The target, a bacterial glutathione peroxidase: MRLLALLTGLFLMATNTVSAETPETKPGDNAYDFSFTTLVGHHPLPLSSFRGKVLIIVNTASKCGFTPQYAALEKLYEQYKDRGLVILGVPANDFGSQEPGTEQEIANFCQLNFGVSFPMTAKEVVSGKNAHPFYLWAKKKLGFGSAPKWNFHKYIINRKGELVTYFYSTTSPESKRFVKAVENALNEPA

The starting design, a 65-residue minibinder: QDPAVRFLRERAAEQLRKHPGNAEVRRLARRIERILRRAERVDDPDEREDLSDEAFGLRVRMLDA

Predicted starting complex, target first:
């Protein structure tokens, strides 16, 4: 066995295997790149302001048959906020035109009917090509079926700002599956 | 009637009206209705929710059809 043949073959194979590039960390893999505005006052609301928290992002509508989920969300928020849960409600008129009101009317509805204490954003578009950049990003990350298809679609974002999963409108915030996903995210370190 | 069942029936009927000649929409609508009838017969609320979520997944496919 000649040294040149072995060294040339092994060297070329070793350099080829060493030349396999480590995949780069994808830019925009983090929810903290996105910002909303507050429902009242239209102040900037960067998602990075929730760094280290578990974040539920839910698109809402005042005139939807699923509005009892506001009470379930508020209960969940009160139960877990001291453990680092934040819920962000995003009013949207995308589905069935069920959020037609002004932002003041939306704020009044949520407070008077459900005592909502979790933060709410200004009204946003949450579906289609003109959706808010967060929703476009979430669809790219998790695919077509992960985008909102009705009111009270929910995303869970972990303490590192990573998009973990989503739940359809038909999944109650009180359901065992939803609560388990929230608990799992809360138990992970930032 | 369970609000999720009512919602899914109404949305399936809406898609049938919008796409009357689409065989895939008709096929998915029939599958959704079978699941919803099962959901109406189940007493366990967790099982009903699982069935409603399954039907919602078929709605997602219907919207993509």
């Amino acid at each position: 066995m000649r040294l040149l043949a072995l060294l040339t073959g092994l060297f070329l194979m070793a350099t080829n295997t060493v030349s396999a590039e480590t995949p780069e960390t994808k830019p925009g893999d983090n929810a903290y790149d996105f910002s909303f505005t507050t429902l009242v006052g239209h102040h900037p609301l960067p998602l990075s302001s929730f760094r280290g928290k578990v974040l539920i992002i839910v698109n809402t509508a005042s005139k939807c048959g699923f509005t009892p989920q506001y009470a379930a969300l508020e209960k969940l928020y009160e139960q877990y906020k001291d453990r680092g849960l934040v819920i962000l409600g995003v009013p949207a008129n995308d589905f069935g035109s069920q959020e037609p009101g002004t932002e003041q009317e939306i704020a009044n509805f949520c407070q008077l009917n459900f005592g909502v204490s979790f933060p709410m954003t200004a009204k946003e578009v949450v579906s289609g090509k003109n959706a808010h950049p967060f929703y476009l990003w979430a669809k790219k990350k998790l695919g077509f079926g992960s985008a909102p298809k009705w009111n009270f679609h929910k995303y869970i974002i972990n303490r590192k700002g990573e998009l973990v999963t989503y739940f359809y409108s038909t999944t109650s915030p009180e359901s065992k599956r939803f609560v388990k996903a929230v608990e799992n995210a809360l138990n992970e370190p930032a | 009637q369970d609000p999720a069942v009512r919602f899914l029936r109404e949305r399936a009927a809406e898609q049938l009206r919008k796409h009357p000649g689409n065989a895939e929409v008709r096929r998915l609508a029939r599958r959704i209705e079978r699941i919803l009838r099962r959901a109406e017969r189940v007493d366990d609320p967790d099982e009903r929710e699982d069935l409603s979520d399954e039907a919602f997944g078929l709605r997602v496919r219907m919207l993509d059809a």

The site on the target was built largely from loops. It offered aromatic side chains (Phe66, Phe144, Trp150 and Tyr168), a hydroxyl-rich stretch from Ser169 to Ser175, and positive charges at Lys149, Lys176 and Arg177. The binder laid its third helix along this surface, while its first helix met Phe66, Trp150 and Thr170.

Nothing here rests on binding measurements: every structure and outcome is a prediction. Each variant was compared with the incumbent, the best design up to that point.

## Position 46

The substitution p.Asp46Tyr scored below the incumbent. On the binder's third helix, Asp46 had both rested against target Lys176 and formed a salt bridge with it. Tyrosine kept only the packing, which suggests that a neutral ring was a poorer partner for this basic part of the site.

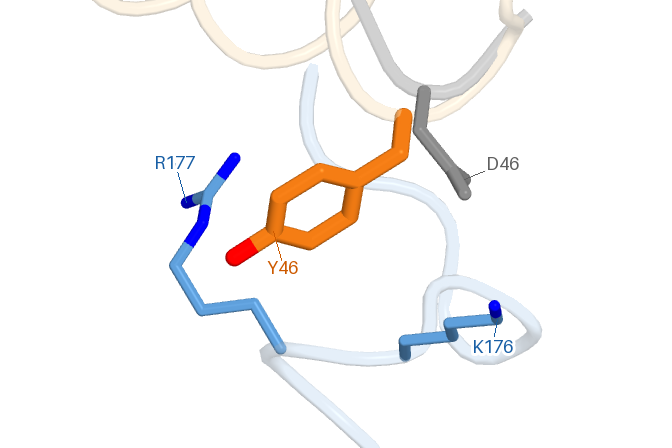
Binder p.Asp46Tyr, with the old side chain in gray, the new one in orange, and target Lys176 and Arg177 in blue. The close-ups each come from a single predicted structure, whose polar contacts are dashed; the description keeps to bonds found in a majority of the models.

## Positions 56 and 64

Together, p.Phe56Ala and p.Asp64His scored far below the incumbent. Binder Phe56 had lain against target Lys149, Trp150, Tyr168, Ser169 and Thr170, and binder Asp64 against target Phe144. The variant could not be placed reliably on the target. Removing the central ring may have left a gap, but neither substitution was tested alone.

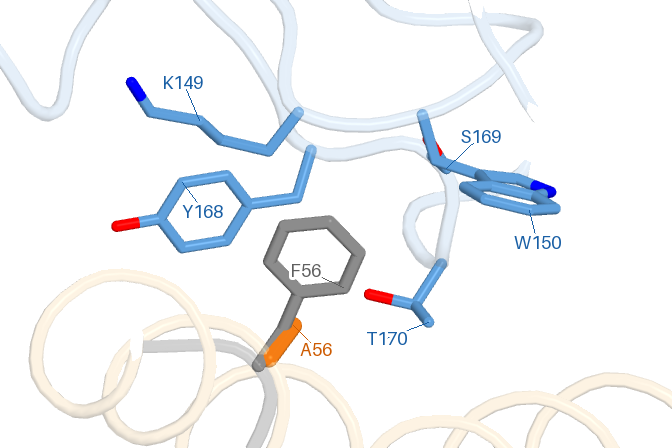
Binder p.Phe56Ala, overlaid on the earlier design's pose, with target Lys149, Trp150 and Tyr168 to Thr170.

## Position 3

With p.Pro3Val, the design scored above the incumbent, and the substitution was carried forward. Proline, near the start of the first helix, had made no lasting contact, whereas valine packed against target Gly65 and Phe66. The gain probably came from extending the nonpolar contact around Phe66.

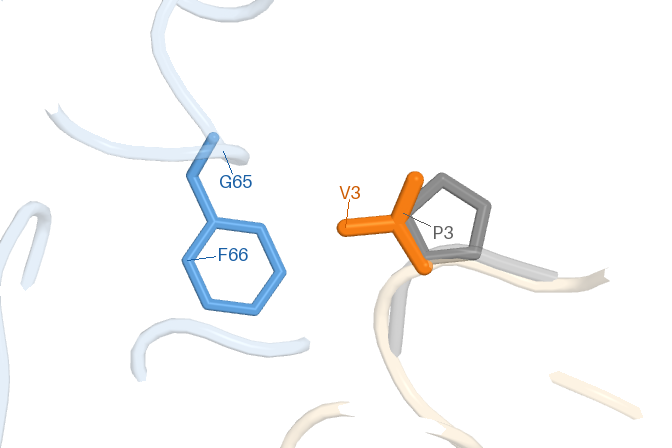
Binder p.Pro3Val beside target Gly65 and Phe66.

## Position 52

The p.Ser52Glu variant scored far below the incumbent. The small serine in the third helix had sat against target Thr170, and with glutamate no dependable binding arrangement emerged. A longer, charged side chain may have been hard to accommodate so close to the target loop.

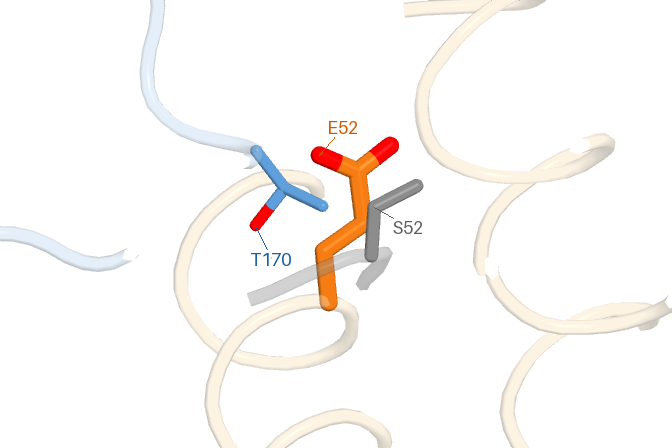
Binder p.Ser52Glu with target Thr170.

## Positions 59 and 63

A variant combining p.Arg59Leu and p.Leu63Asp scored far below the incumbent. Binder Arg59 had hydrogen-bonded to the backbone of target Lys149, and binder Leu63 had packed against the same lysine. Afterwards Leu59 had no consistent partner and Asp63 only grazed Lys149, although binder Leu8 reached target Thr170. The loosened hold on Lys149 was a likely cause, with each substitution's share unknown.

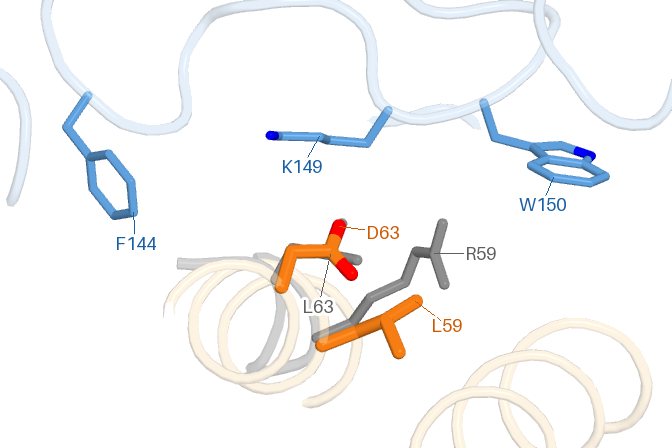
Binder p.Arg59Leu and p.Leu63Asp with target Phe144, Lys149 and Trp150.

## Position 56

On its own, p.Phe56Lys scored far below the incumbent. The phenylalanine's broad contact with the middle of the site gave way to a complex too uncertain to interpret. A positive charge was plausibly unwelcome beside target Lys149.

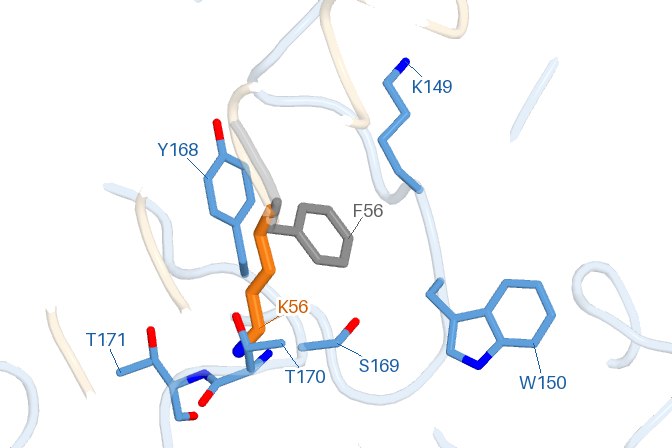
Binder p.Phe56Lys, overlaid on the earlier design's pose, with target Lys149, Trp150 and Tyr168 to Thr171.

## Positions 49 and 56

The pair p.Glu49Thr and p.Phe56Asp scored about level with the incumbent and was not kept. Binder Thr49 still touched target Thr171 but lacked the glutamate's hydrogen bonds to Ser175 and the Ser172 backbone. Binder Asp56 covered less of the target than the ring had, packing against Tyr168 and Thr170, but it hydrogen-bonded to Thr170.

Among other shifts, binder Asp46 traded its salt bridge with target Lys176 for a backbone hydrogen bond, and binder Leu8 gained contact with target Thr170 as binder Ser52 lost it. A ring at position 56 was therefore dispensable in this setting, though one substitution may have offset a cost of the other.

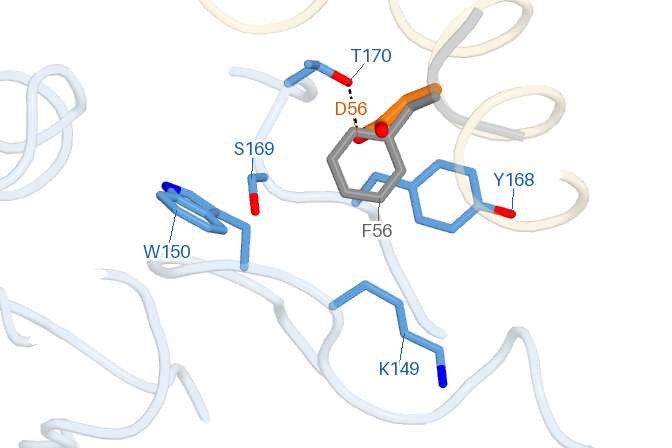
Binder p.Phe56Asp with target Lys149, Trp150 and Tyr168 to Thr170.

## Position 43

After p.Asp43Thr, the design scored roughly even with the incumbent, which stayed in place. Neither side chain at this binder loop position engaged the target steadily, consistent with the neutral result.

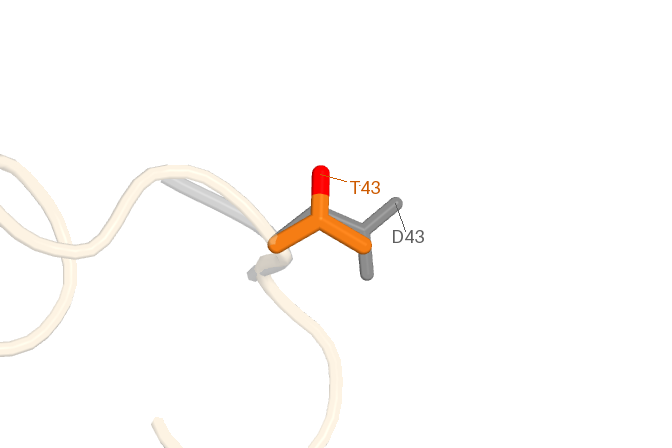
Binder p.Asp43Thr, with no target residue close enough to be drawn.

## Position 4

The substitution p.Ala4Leu scored far below the incumbent. Alanine in the first helix had touched target Thr170, and leucine reached both Thr170 and Phe66. However, binder Val3 lost its contacts with target Gly65 and Phe66, and binder Ser52 came away from Thr170. The larger side chain appeared to gain its contact by displacing others.

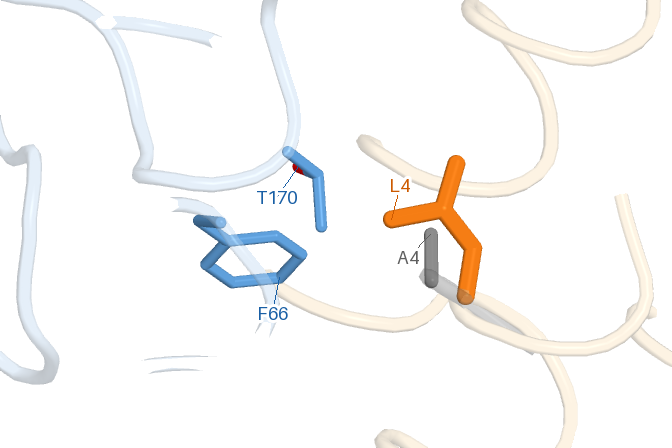
Binder p.Ala4Leu with target Phe66 and Thr170.

## Position 59

The p.Arg59Trp variant scored above the incumbent and replaced it. Arginine's hydrogen bond to the backbone of target Lys149 was exchanged for tryptophan packing against that residue. At target Thr170, binder Asp53 gained packing while binder Ala4 lost it. A broad ring suits the hydrocarbon stem of a lysine, and removing a positive charge near Lys149 may also have helped.

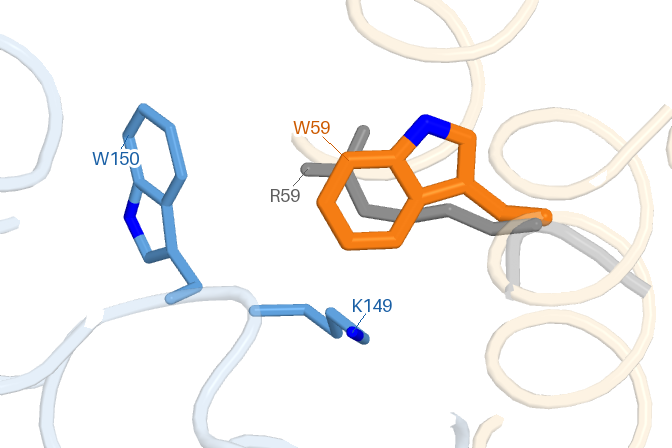
Binder p.Arg59Trp beside target Lys149 and Trp150.

## Position 47

With p.Glu47Asp, the design scored below the incumbent, which now carried Val3 and Trp59. Neither acid made a steady contact with the target, so the contacts did not explain the result. Aspartate's weaker tendency to form helices is one possibility.

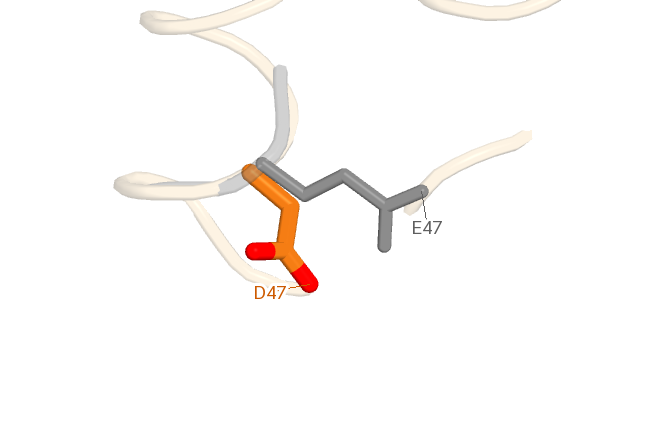
Binder p.Glu47Asp, with no target residue near enough to show.

## Position 64

The single substitution p.Asp64Leu scored far below the incumbent. Both side chains, near the binder's C-terminus, packed against target Phe144. Packing at target Thr170 shifted back from binder Asp53 to Ala4, which hardly accounted for so large a drop. The acid may have complemented the site's positive charge at a distance.

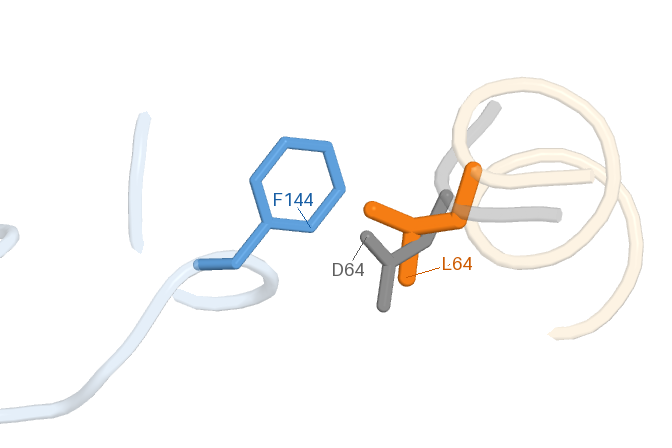
Binder p.Asp64Leu beside target Phe144.

## Position 63

A variant carrying p.Leu63Met scored below the incumbent. In that incumbent, binder Leu63 touched both target Phe144 and Lys149, while methionine touched only Lys149. The branched, less flexible leucine may have fitted this surface more closely.

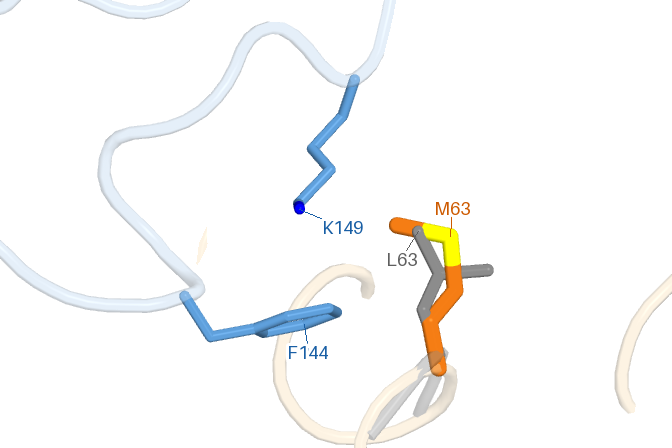
Binder p.Leu63Met with target Phe144 and Lys149.

## Position 53

After p.Asp53Ile, the design scored below the incumbent. Binder Asp53 had hydrogen-bonded to target Thr170 and Thr171, including the Thr171 backbone, and formed a salt bridge with Arg177. Isoleucine packed against all three but could make none of those bonds, and binder Glu49 lost its contact with Thr171. Nonpolar contact seemed an inadequate replacement for the polar network.

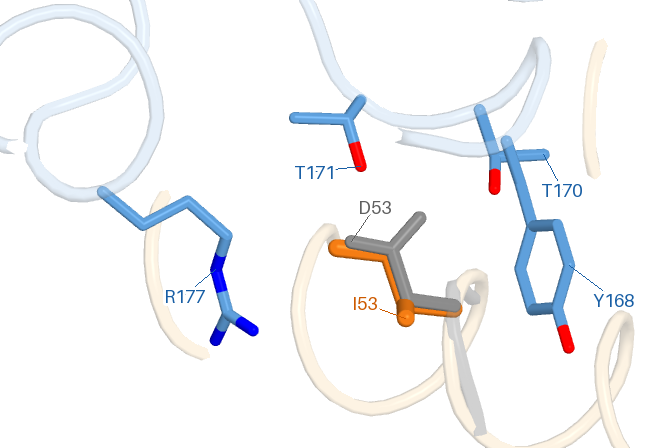
Binder p.Asp53Ile with target Tyr168, Thr170, Thr171 and Arg177.

## Positions 7 and 53

In combination, p.Phe7Trp and p.Asp53His scored far below the incumbent. Binder Trp7 kept the phenylalanine's partners, target Phe66 and Trp150. Binder His53 packed against target Tyr168 and Arg177 and hydrogen-bonded to the arginine, but the salt bridge and the bonds to both threonines were gone. Binder Arg11, Ser52 and Phe56 each lost a contact too. Disruption of the Asp53 network probably contributed, although the larger ring at position 7 could also have mattered.

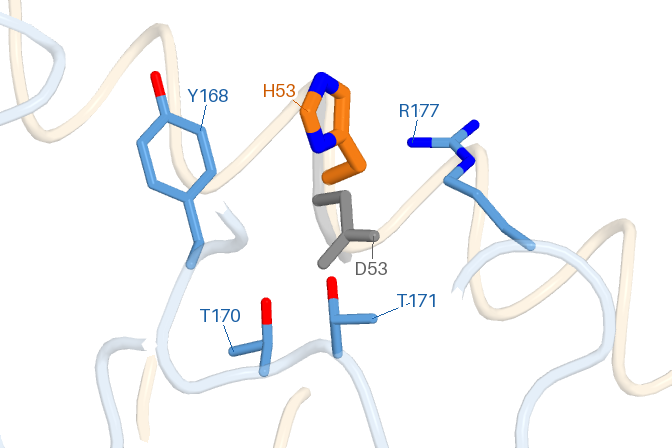
Binder p.Asp53His with target Tyr168, Thr170, Thr171 and Arg177.

## Position 60

The p.Val60Phe variant scored far below the incumbent. Valine had nestled among target Phe144, Lys149 and Tyr168. Phenylalanine kept the first two but met Gly145 in place of Tyr168. Along the helix, binder Asp53 lost its packing against target Thr170 and its bond to the Thr171 backbone, and binder Phe56 parted from target Ser169. The ring was probably too bulky to let the helix sit as before.

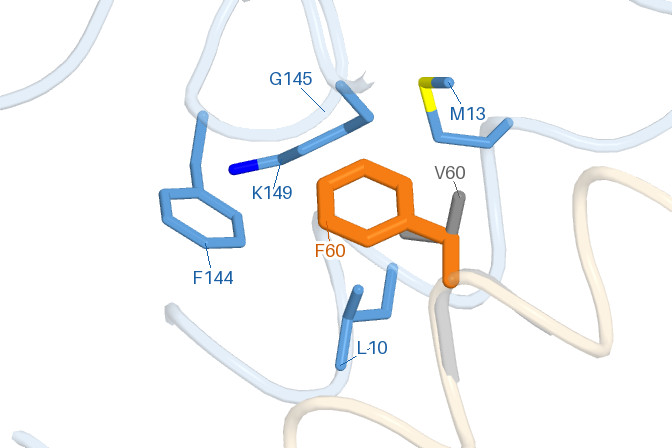
Binder p.Val60Phe, with the old binder overlaid on the new pose, and target Leu10, Met13, Phe144, Gly145 and Lys149.

## Positions 15 and 49

Together, p.Gln15Ala and p.Glu49Thr scored above the incumbent, and both were kept. Position 15 in the first helix had no stable target contact before or after. Binder Thr49 packed against target Thr171 and Ser175, giving up the glutamate's hydrogen bonds.

Binder Asp46 again swapped its salt bridge for a bond to the backbone of target Lys176. Binder Asp53 moved its packing from target Thr170 to Thr171, binder Ala4 regained Thr170, and binder Arg11 left target Trp150. Alanine may have steadied its helix, or threonine may have allowed a closer fit, but neither effect was isolated.

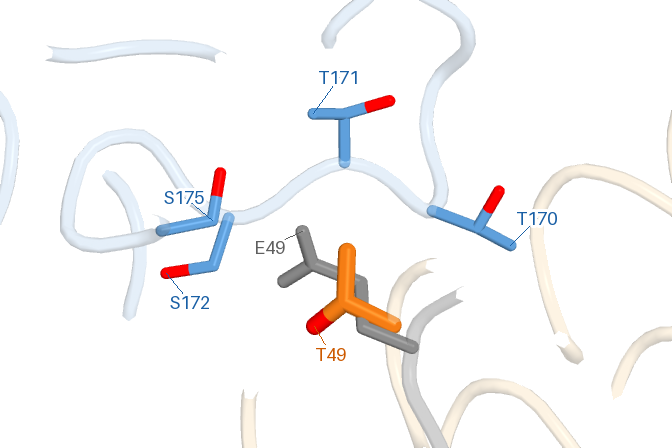
Binder p.Glu49Thr with target Thr170, Thr171, Ser172 and Ser175.

## The design and the target's preferences

The best design overall carried p.Pro3Val, p.Gln15Ala, p.Glu49Thr and p.Arg59Trp. It scored far above the starting design, and its interface was predicted with confidence.

Its sequence: QDVAVRFLRERAAEALRKHPGNAEVRRLARRIERILRRAERVDDPDERTDLSDEAFGLWVRMLDA

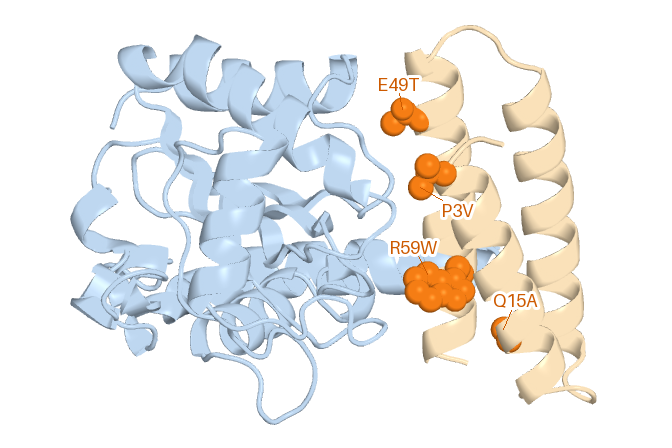
The whole final complex, with the target in pale blue, the binder in pale orange, and side chains that differ from the start as orange spheres.

The predictions favored a third helix with an acidic, polar first half. Binder Asp53 bonded to target Thr170, Thr171 and Arg177, supported by binder Asp46 at Lys176 and by the untested Asp50 at Arg177. A small serine suited position 52, and threonine was accommodated at 49.

Further along, they favored well-fitted nonpolar side chains around target Lys149: binder Phe56, Trp59, Val60 and Leu63, followed by an acid at 64. Aspartate at 56 was tolerated in the one variant that paired it with Thr49. On the first helix, the preferred arrangement placed binder Val3 and Phe7 against target Phe66, with a small Ala4 facing target Thr170.

The predictions argued against added bulk at binder positions 4 and 60, glutamate at 52, lysine at 56, and hydrophobic replacements for the acids at 46, 53 and 64. Even conservative changes at 47 and 63 carried a cost.